Researcher: The target is a tyrosine specific protein phosphatases domain-containing protein from Chloroflexota.

Target sequence: MVEPRATRLLLPQLPRVTTELWMGGASAALGEPLRPSDLAGAWVVDCAGDMPPAYRAAAGLWLERVFADVEEPPPTYPRLAALARSLAHCLARTGARRDGWEHPHEPPPRLYVLCAAGLNRSGLVTGRILRELGLSGEETLAVIARHRPGALNNLTFARLVCA

Starting minibinder: KKIKFRIDEKDKKDDKKKKDDDHIKFHIFDDDDDDNDLQVYIPGSSKIESYFKKVNKDFKSSGEDDEDIEELFLDSLLRLLLDMR

Folding the sequences together gives this model.
């Protein structure tokens, strides 16, 4: 039986982001094995809806936004982008929104962005988070590919990351 | 066109181990497109339940875009969770 796996993205370009950011998938070939206890208290974005229930039960927050890995923009892309912006604001710990998120708070828990293979759907959402945190499209693609070779081989998704 | 919020009732599978019955499932969806919702699972608490009830009550405010409305609610939810830590 294949178990979920994820890779932590090392982000030296973003020294103010102290929360761990992980990218992976329920049936990924790359990364470290995930057990439900590894997700205890974590925040999770589930892009494929295929994680076993015990993982969801362990998390402190589970955000399921399912979309297909096809060479088309997701129909829900504007909502995916909005989700990425909200998460990025938490990771940045500095408010740029009108409600005054500039006040210090505890950093968010570890954030996992998961799909099936941990390559394209999770790459799109992770990529948009990194863009909102200030990386360029090229920097973002490079960071993701360095940690997970073959990620964002869906060229439509890669273009959305760079937009 | 309007974004809707739905809190699902707890599963009635409490005949064995029920350590996971305290989670709240919350939907944010477009009335015209049920297949593209956001499902949110959170350990339950009175603060979380009150937040979702307030969101339902305040939903008729003059939001301009569905994307903006969902983002505002996500920001509020995430901020609530950070404040509870």
């Amino acid at each position: 039986m294949v178990e979920p796996r994820a890779t932590r993205l090392l982000l030296p370009q973003l020294p103010r982001v102290t929360t761990e950011l992980w990218m992976g998938g329920a049936s990924a070939a790359l990364g470290e094995p995930l057990r439900p206890s590894d997700l205890a208290g974590a925040w999770v974005v589930d892009c494929a809806g295929d994680m076993p229930p015990a993982y969801r039960a362990a998390a402190g927050l589970w955000l399921e936004r399912v979309f297909a890995d096809v060479e088309e923009p997701p129909p829900t892309y504007p909502r995916l982008a909005a989700l990425a912006r909200s998460l990025a604001h938490c990771l940045a710990r500095t408010g740029a929104r009108r409600d005054g998120w500039e006040h210090p708070h505890e950093p968010p828990p570890r954030l996992y962005v998961l799909c099936a293979a941990g390559l394209n759907r999770s790459g799109l959402v992770t990529g948009r988070i990194l863009r909102e945190l200030g990386l360029s499209g090229e920097e973002t693609l490079a960071v993701i590919a360095r940690h997970r070779p073959g990620a964002l081989n869906n060229l439509t998704f890669a273009r959305l990351v760079c937009a | 066109k309007k974004i809707k919020f739905r809190i699902d009732e707890k599963d009635k599978k409490d005949d064995k181990k029920k350590k996971d019955d305290d989670h709240i499932k919350f939907h944010i969806f477009d009335d015209d497109d049920d297949d593209n919702d956001l499902q949110v699972y959170i350990p339950g608490s009175s603060k979380i339940e009150s937040y979702f009830k307030k969101v339902n009550k305040d939903f008729k405010s003059s939001g301009e875009d569905d994307e903006d409305i969902e983002e505002l609610f996500l920001d509020s939810l995430l901020r609530l969770l950070l404040d509870m830590r």

Modeller: The structures and binding changes discussed here are all computed, and none is measured in the lab.

Researcher: What does Q39S/E70I do to the binder?

Modeller: Q39, on strand 3, pairs backbones with target E64 and also touches it through its side chain. E70, on helix 2, forms salt bridges with target R65 and R79. Predicted binding is stronger, and this becomes the working design. S39 keeps the backbone pairing, while I70 lies against target R79 and A82. Binder D66 picks up a salt bridge to that arginine, so I70 may add nonpolar contact while a neighbour supplies the charge.

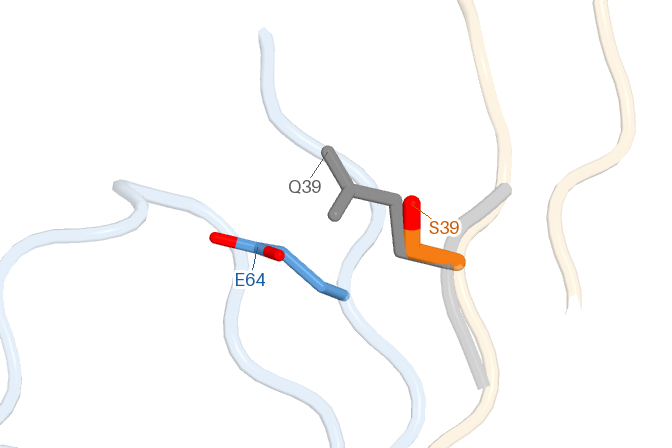
Q39S beside target E64, with the old side chain gray, the new one orange and target residues blue. Here and below, any dashes link polar atoms that lie close in one sampled model; the text counts only contacts that most of the models share.

Researcher: And N36D/D37K/L78A?

Modeller: N36 and D37 have little contact here, whereas L78 on helix 2 nestles among target W43, S86, L87 and C90. The modelled interaction gets much weaker. D36 reaches target T76 and R79, but A78 retains only W43. Underfilling that largely hydrophobic patch is a likely cost.

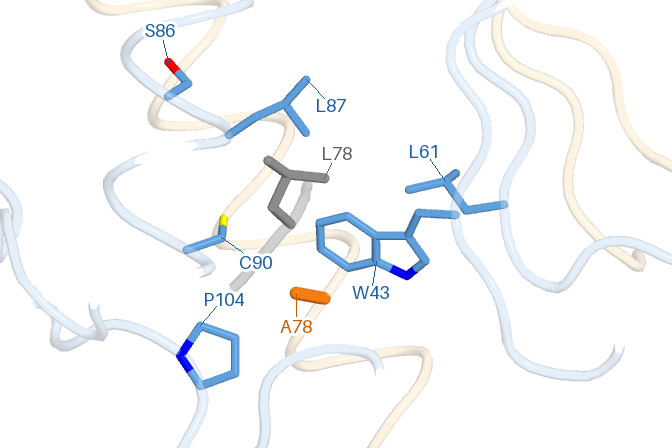
L78A among target W43, L61, S86, L87, C90 and P104.

Researcher: What about K1R/E71R/L82R?

Modeller: K1 has no stable contact, E71 forms a salt bridge with target R85, and L82 rests on target W43, C90 and P108. Predicted affinity decreases sharply. The binder shifts, and the arginines at 71 and 82 only graze the target. Reversing a paired charge and putting a charge on a nonpolar patch could both hurt.

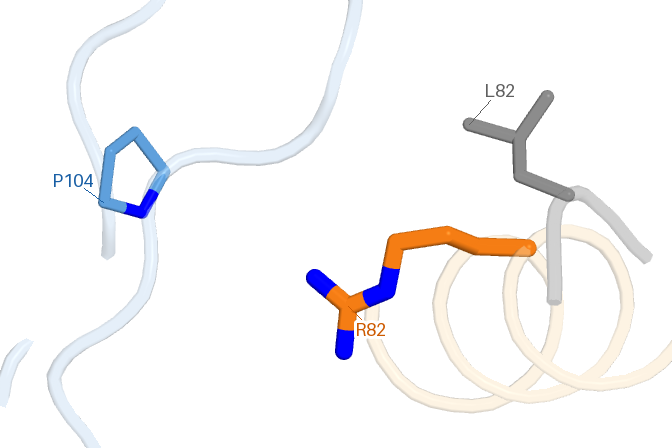
L82R near target P104, with the old binder superimposed on the new pose.

Researcher: How does I3W/D37A/V40F fare?

Modeller: I3 touches target R79, D37 skims target E64 and R65, and V40 sits on target L63. The variant comes out far behind in the prediction. Both aromatics keep their predecessors' partners, but binder L38 and P43 lose target L63 and G60. Extra bulk may unsettle strand 3, though the contacts give no clear cause.

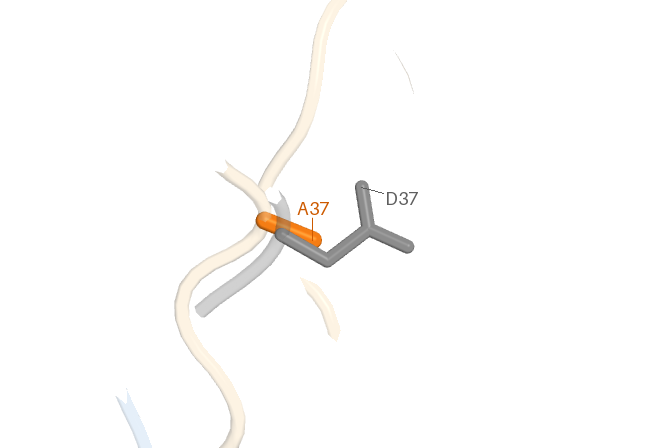
D37A, with no target residue close enough to be drawn.

Researcher: What happens with I70V/R79L/R85E?

Modeller: I70 lies on target R79 and A82. The binder's own R79 touches target W101, and its R85 meets target E106, P107 and P109. Predicted binding is much weaker. L79 finds target R97, but V70 loses steady contact and E85 hardly reaches anything. Valine may be too short, and target E106 probably repels the glutamate.

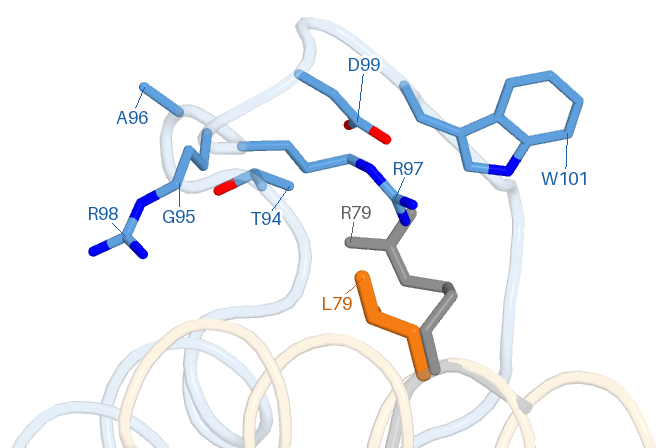
R79L beside target T94 to D99 and W101.

Researcher: And K1Q/D75N/R79S?

Modeller: K1 has no lasting partner, D75 hydrogen-bonds to target S86, and binder R79 leans on target W101. This comes out ahead in the prediction and is the new working design. N75 keeps the S86 bond, S79 just brushes target R93, and binder D37 now bonds to the backbone at target R65. Removing positive charge near an arginine-rich surface may help, but no single change can take the credit.

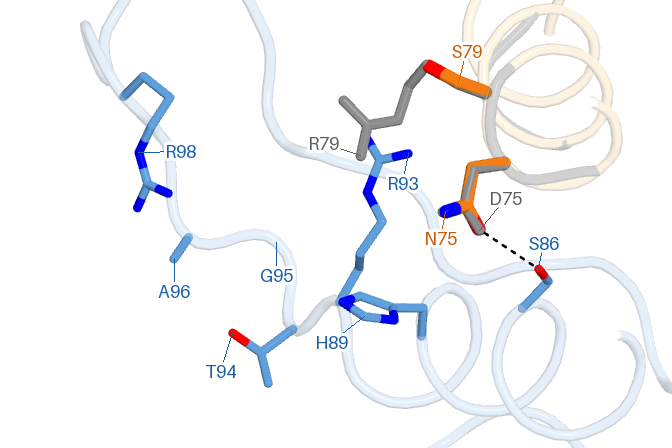
R79S and D75N near target S86, H89, R93 to A96 and R98.

Researcher: What does L74Y/R85M do?

Modeller: L74 fits against target L83 and S86, while binder R85 pairs with target E106 and touches P109. Predicted affinity decreases a great deal. The binder moves, leaving Y74 on target R79, A82 and L83, and M85 on target W43, G60 and L61. The larger ring or the missing salt bridge may disturb how helix 2 sits.

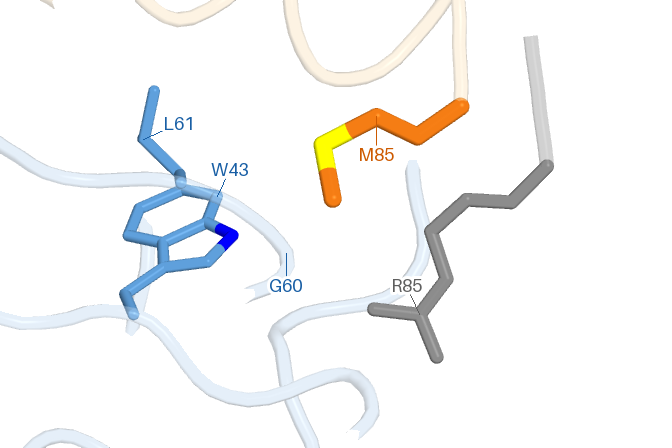
R85M with target W43, G60 and L61, the old binder overlaid on the new pose.

Researcher: How about I70E/L72K?

Modeller: I70 rests on target R79, and L72 makes no steady contact. The modelled interaction gets weaker. K72 stays free, and E70 regains its salt bridges to target R65 and R79, but binder D30 loses its bridge to R79 and D37 its bridge to R65. The acids seem to compete for the same arginines.

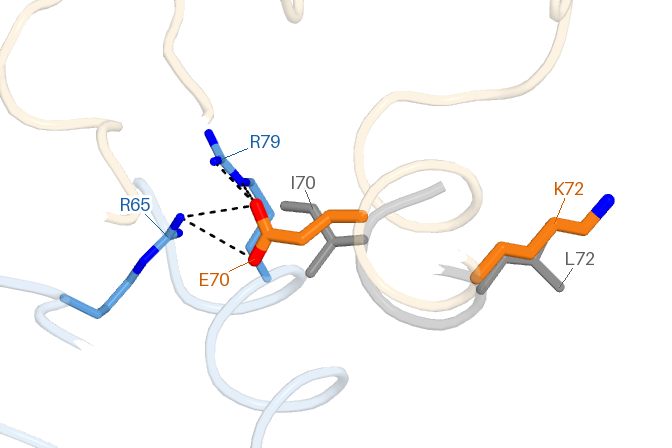
I70E and L72K, shown with target R65 and R79.

Researcher: And H23Y/N36D/D37K?

Modeller: H23, on strand 2, touches target A57 and hydrogen-bonds to its backbone. N36 is free, while D37 in this working design bridges target R65 and R79 and bonds to T76. Predicted binding is far weaker. D36 reaches T76, but Y23 loses its hold and K37 scarcely touches the target. Lysine probably suits those arginines poorly.

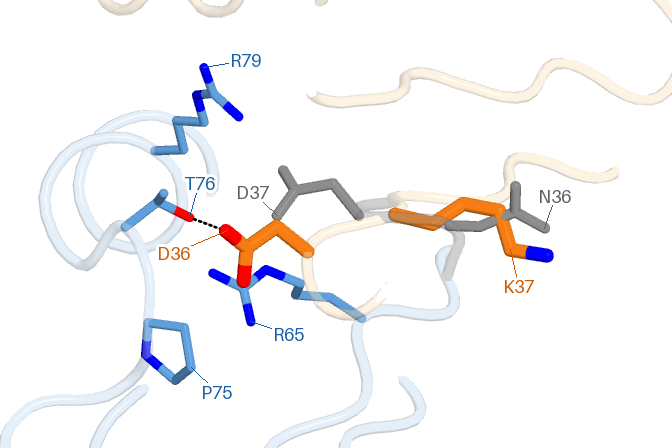
D37K and N36D near target R65, P75, T76 and R79.

Researcher: What about N36D/I70E/L72K?

Modeller: Of these, only I70 has a regular partner, target R79. The variant comes out behind in the prediction. D36 and E70 both form salt bridges with that arginine, yet binder D30 and D37 again give up bridges. As with I70E/L72K, added acids appear to displace existing pairs.

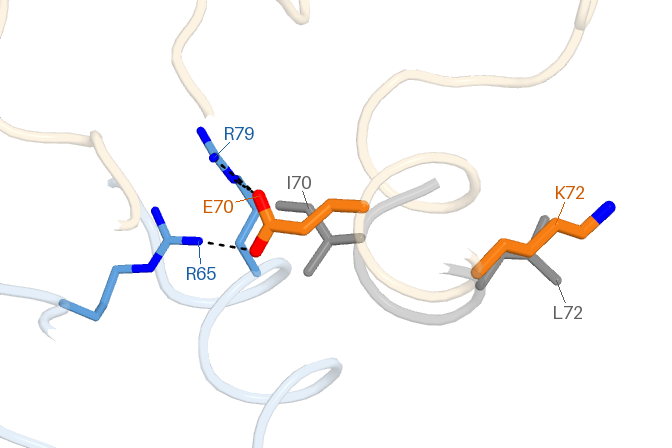
I70E and L72K in this variant, with target R65 and R79.

Researcher: What comes of K19V/D20Y/V40I?

Modeller: K19 touches target A54, D20 pairs with target R56 and touches A57, and V40 lies on target L63. Predicted affinity is essentially unchanged, so the working design stays. V19 touches target P53 and A54, Y20 loses contact, and I40 keeps L63. The loop's salt bridge looks dispensable, unless the other changes offset its loss.

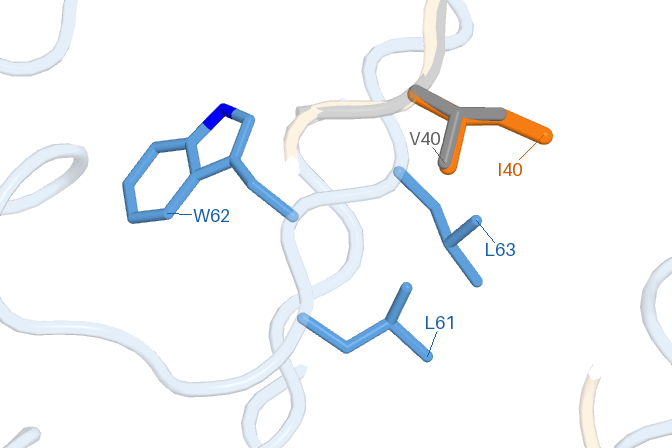
V40I beside target L61, W62 and L63.

Researcher: And P43D/L74A/L77E?

Modeller: P43 sits on target G60, L74 on target L83 and S86, and L77 just grazes target L61. The modelled interaction gets far weaker. The prediction cannot place the binder reliably, so the new contacts are unknown. Shrinking one nonpolar side chain and charging two others plausibly spoils the hydrophobic face.

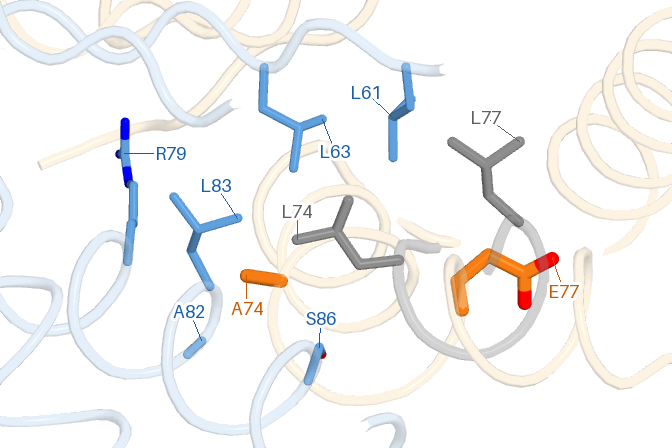
L74A and L77E with target L61, L63, R79, A82, L83 and S86, the variant overlaid on the earlier design's pose.

Researcher: How does I3Y/D37Q/L77Q do?

Modeller: I3 and L77 only brush target R79 and L61 respectively, while D37 engages target R65, T76 and R79. It falls far behind in the prediction. The pose shifts, Y3 settles on target R79, and Q37 and Q77 make only faint contact. Neutral glutamine cannot replace the salt bridges, which may be part of the cost.

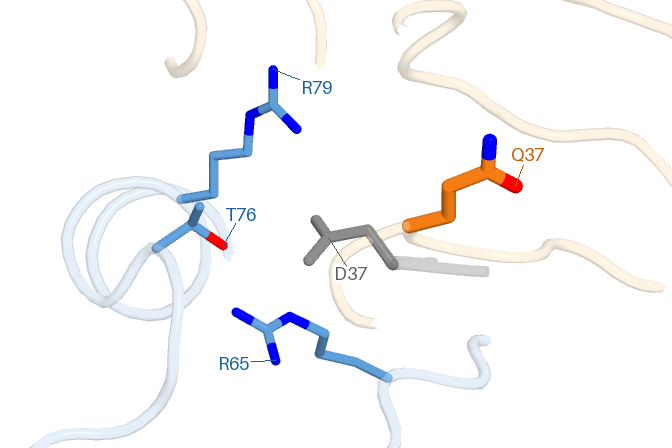
D37Q near target R65, T76 and R79.

Researcher: What about K17L/L78A?

Modeller: K17 has no stable target contact, and L78 fills the patch at target W43, S86, L87 and C90. Predicted binding is much weaker. A78 again keeps only W43, and binder R85 loses target E106 and P109. Since L17 also stays clear of the target, the lost leucine at 78 is the likelier cause.

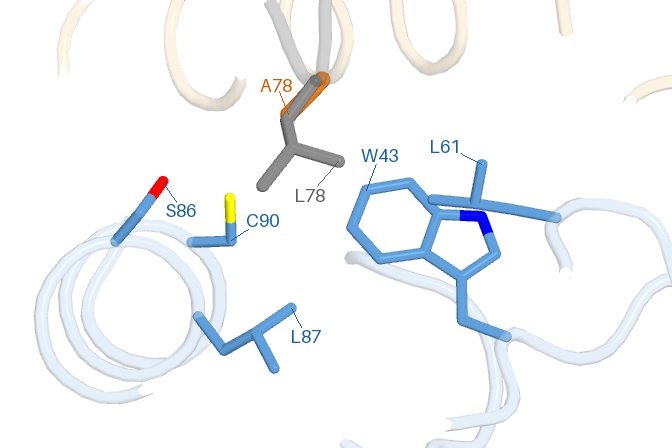
L78A with target W43, L61, S86, L87 and C90.

Researcher: And D37E/L78Q/R85L?

Modeller: D37 holds target R65, T76 and R79, L78 occupies the patch by target W43, and binder R85 meets target E106 and P109. Predicted affinity decreases steeply. In a shifted pose, E37 barely reaches the target despite keeping its charge, and L85 loses contact. Q78 still touches W43 but bonds to the backbone of target E106, suggesting that a polar group is a poor match for the leucine's site.

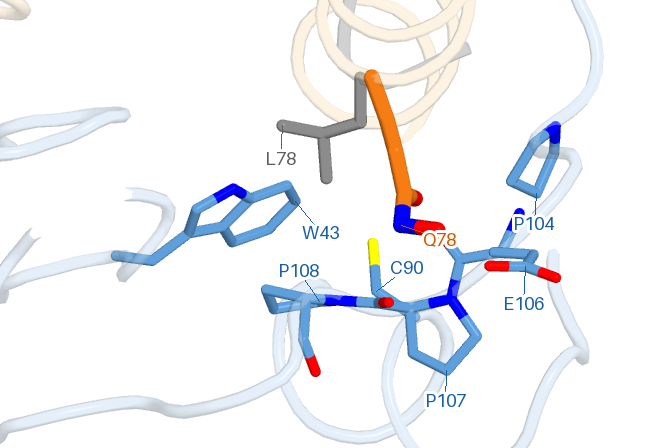
L78Q with target W43, C90, P104, E106, P107 and P108, the old binder superimposed on the new pose.

Researcher: Which design is best overall?

Modeller: The one carrying Q39S/E70I and K1Q/D75N/R79S, which has a confidently modelled interface and stronger predicted binding than the start.

Final sequence: QKIKFRIDEKDKKDDKKKKDDDHIKFHIFDDDDDDNDLSVYIPGSSKIESYFKKVNKDFKSSGEDDEDIIELFLNSLLSLLLDMR

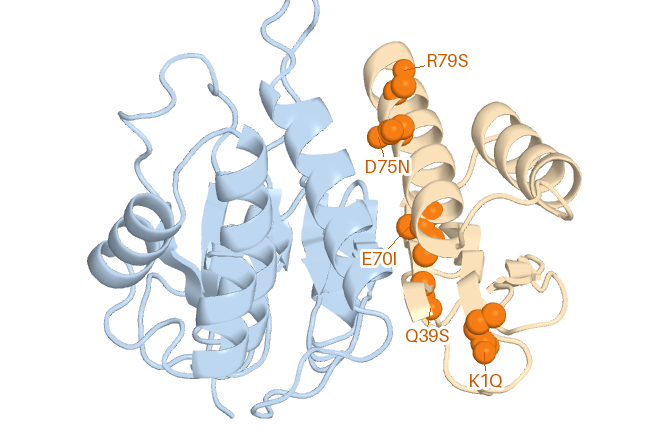
The final complex, with the target pale blue, the binder pale orange and side chains that differ from the start as orange spheres.

Researcher: What does this target want from a binder?

Modeller: The predictions favor a strand and a helix working together. Binder S39 and Y41 pair backbones with target E64 and W62, while L38 and V40 cover target L63, with isoleucine apparently tolerated at 40. On the helix, leucines at 74, 78, 81 and 82 cover the largely nonpolar surface around target W43, L61, L83, L87 and C90. The case is strongest for L78, although every variant combines several changes.

Around that core, the favored binder has aspartates at 30, 37 and 66 for target R65 and R79, with isoleucine beside them at 70. It also keeps E71 for target R85, a hydrogen-bonding side chain at 75 for target S86, H23 for target A57, and arginine at 85 for target E106. The predictions argue against shrinking the core leucines or making them polar, replacing D37, facing target arginines with positive charge, and crowding more acids onto arginines that already have partners.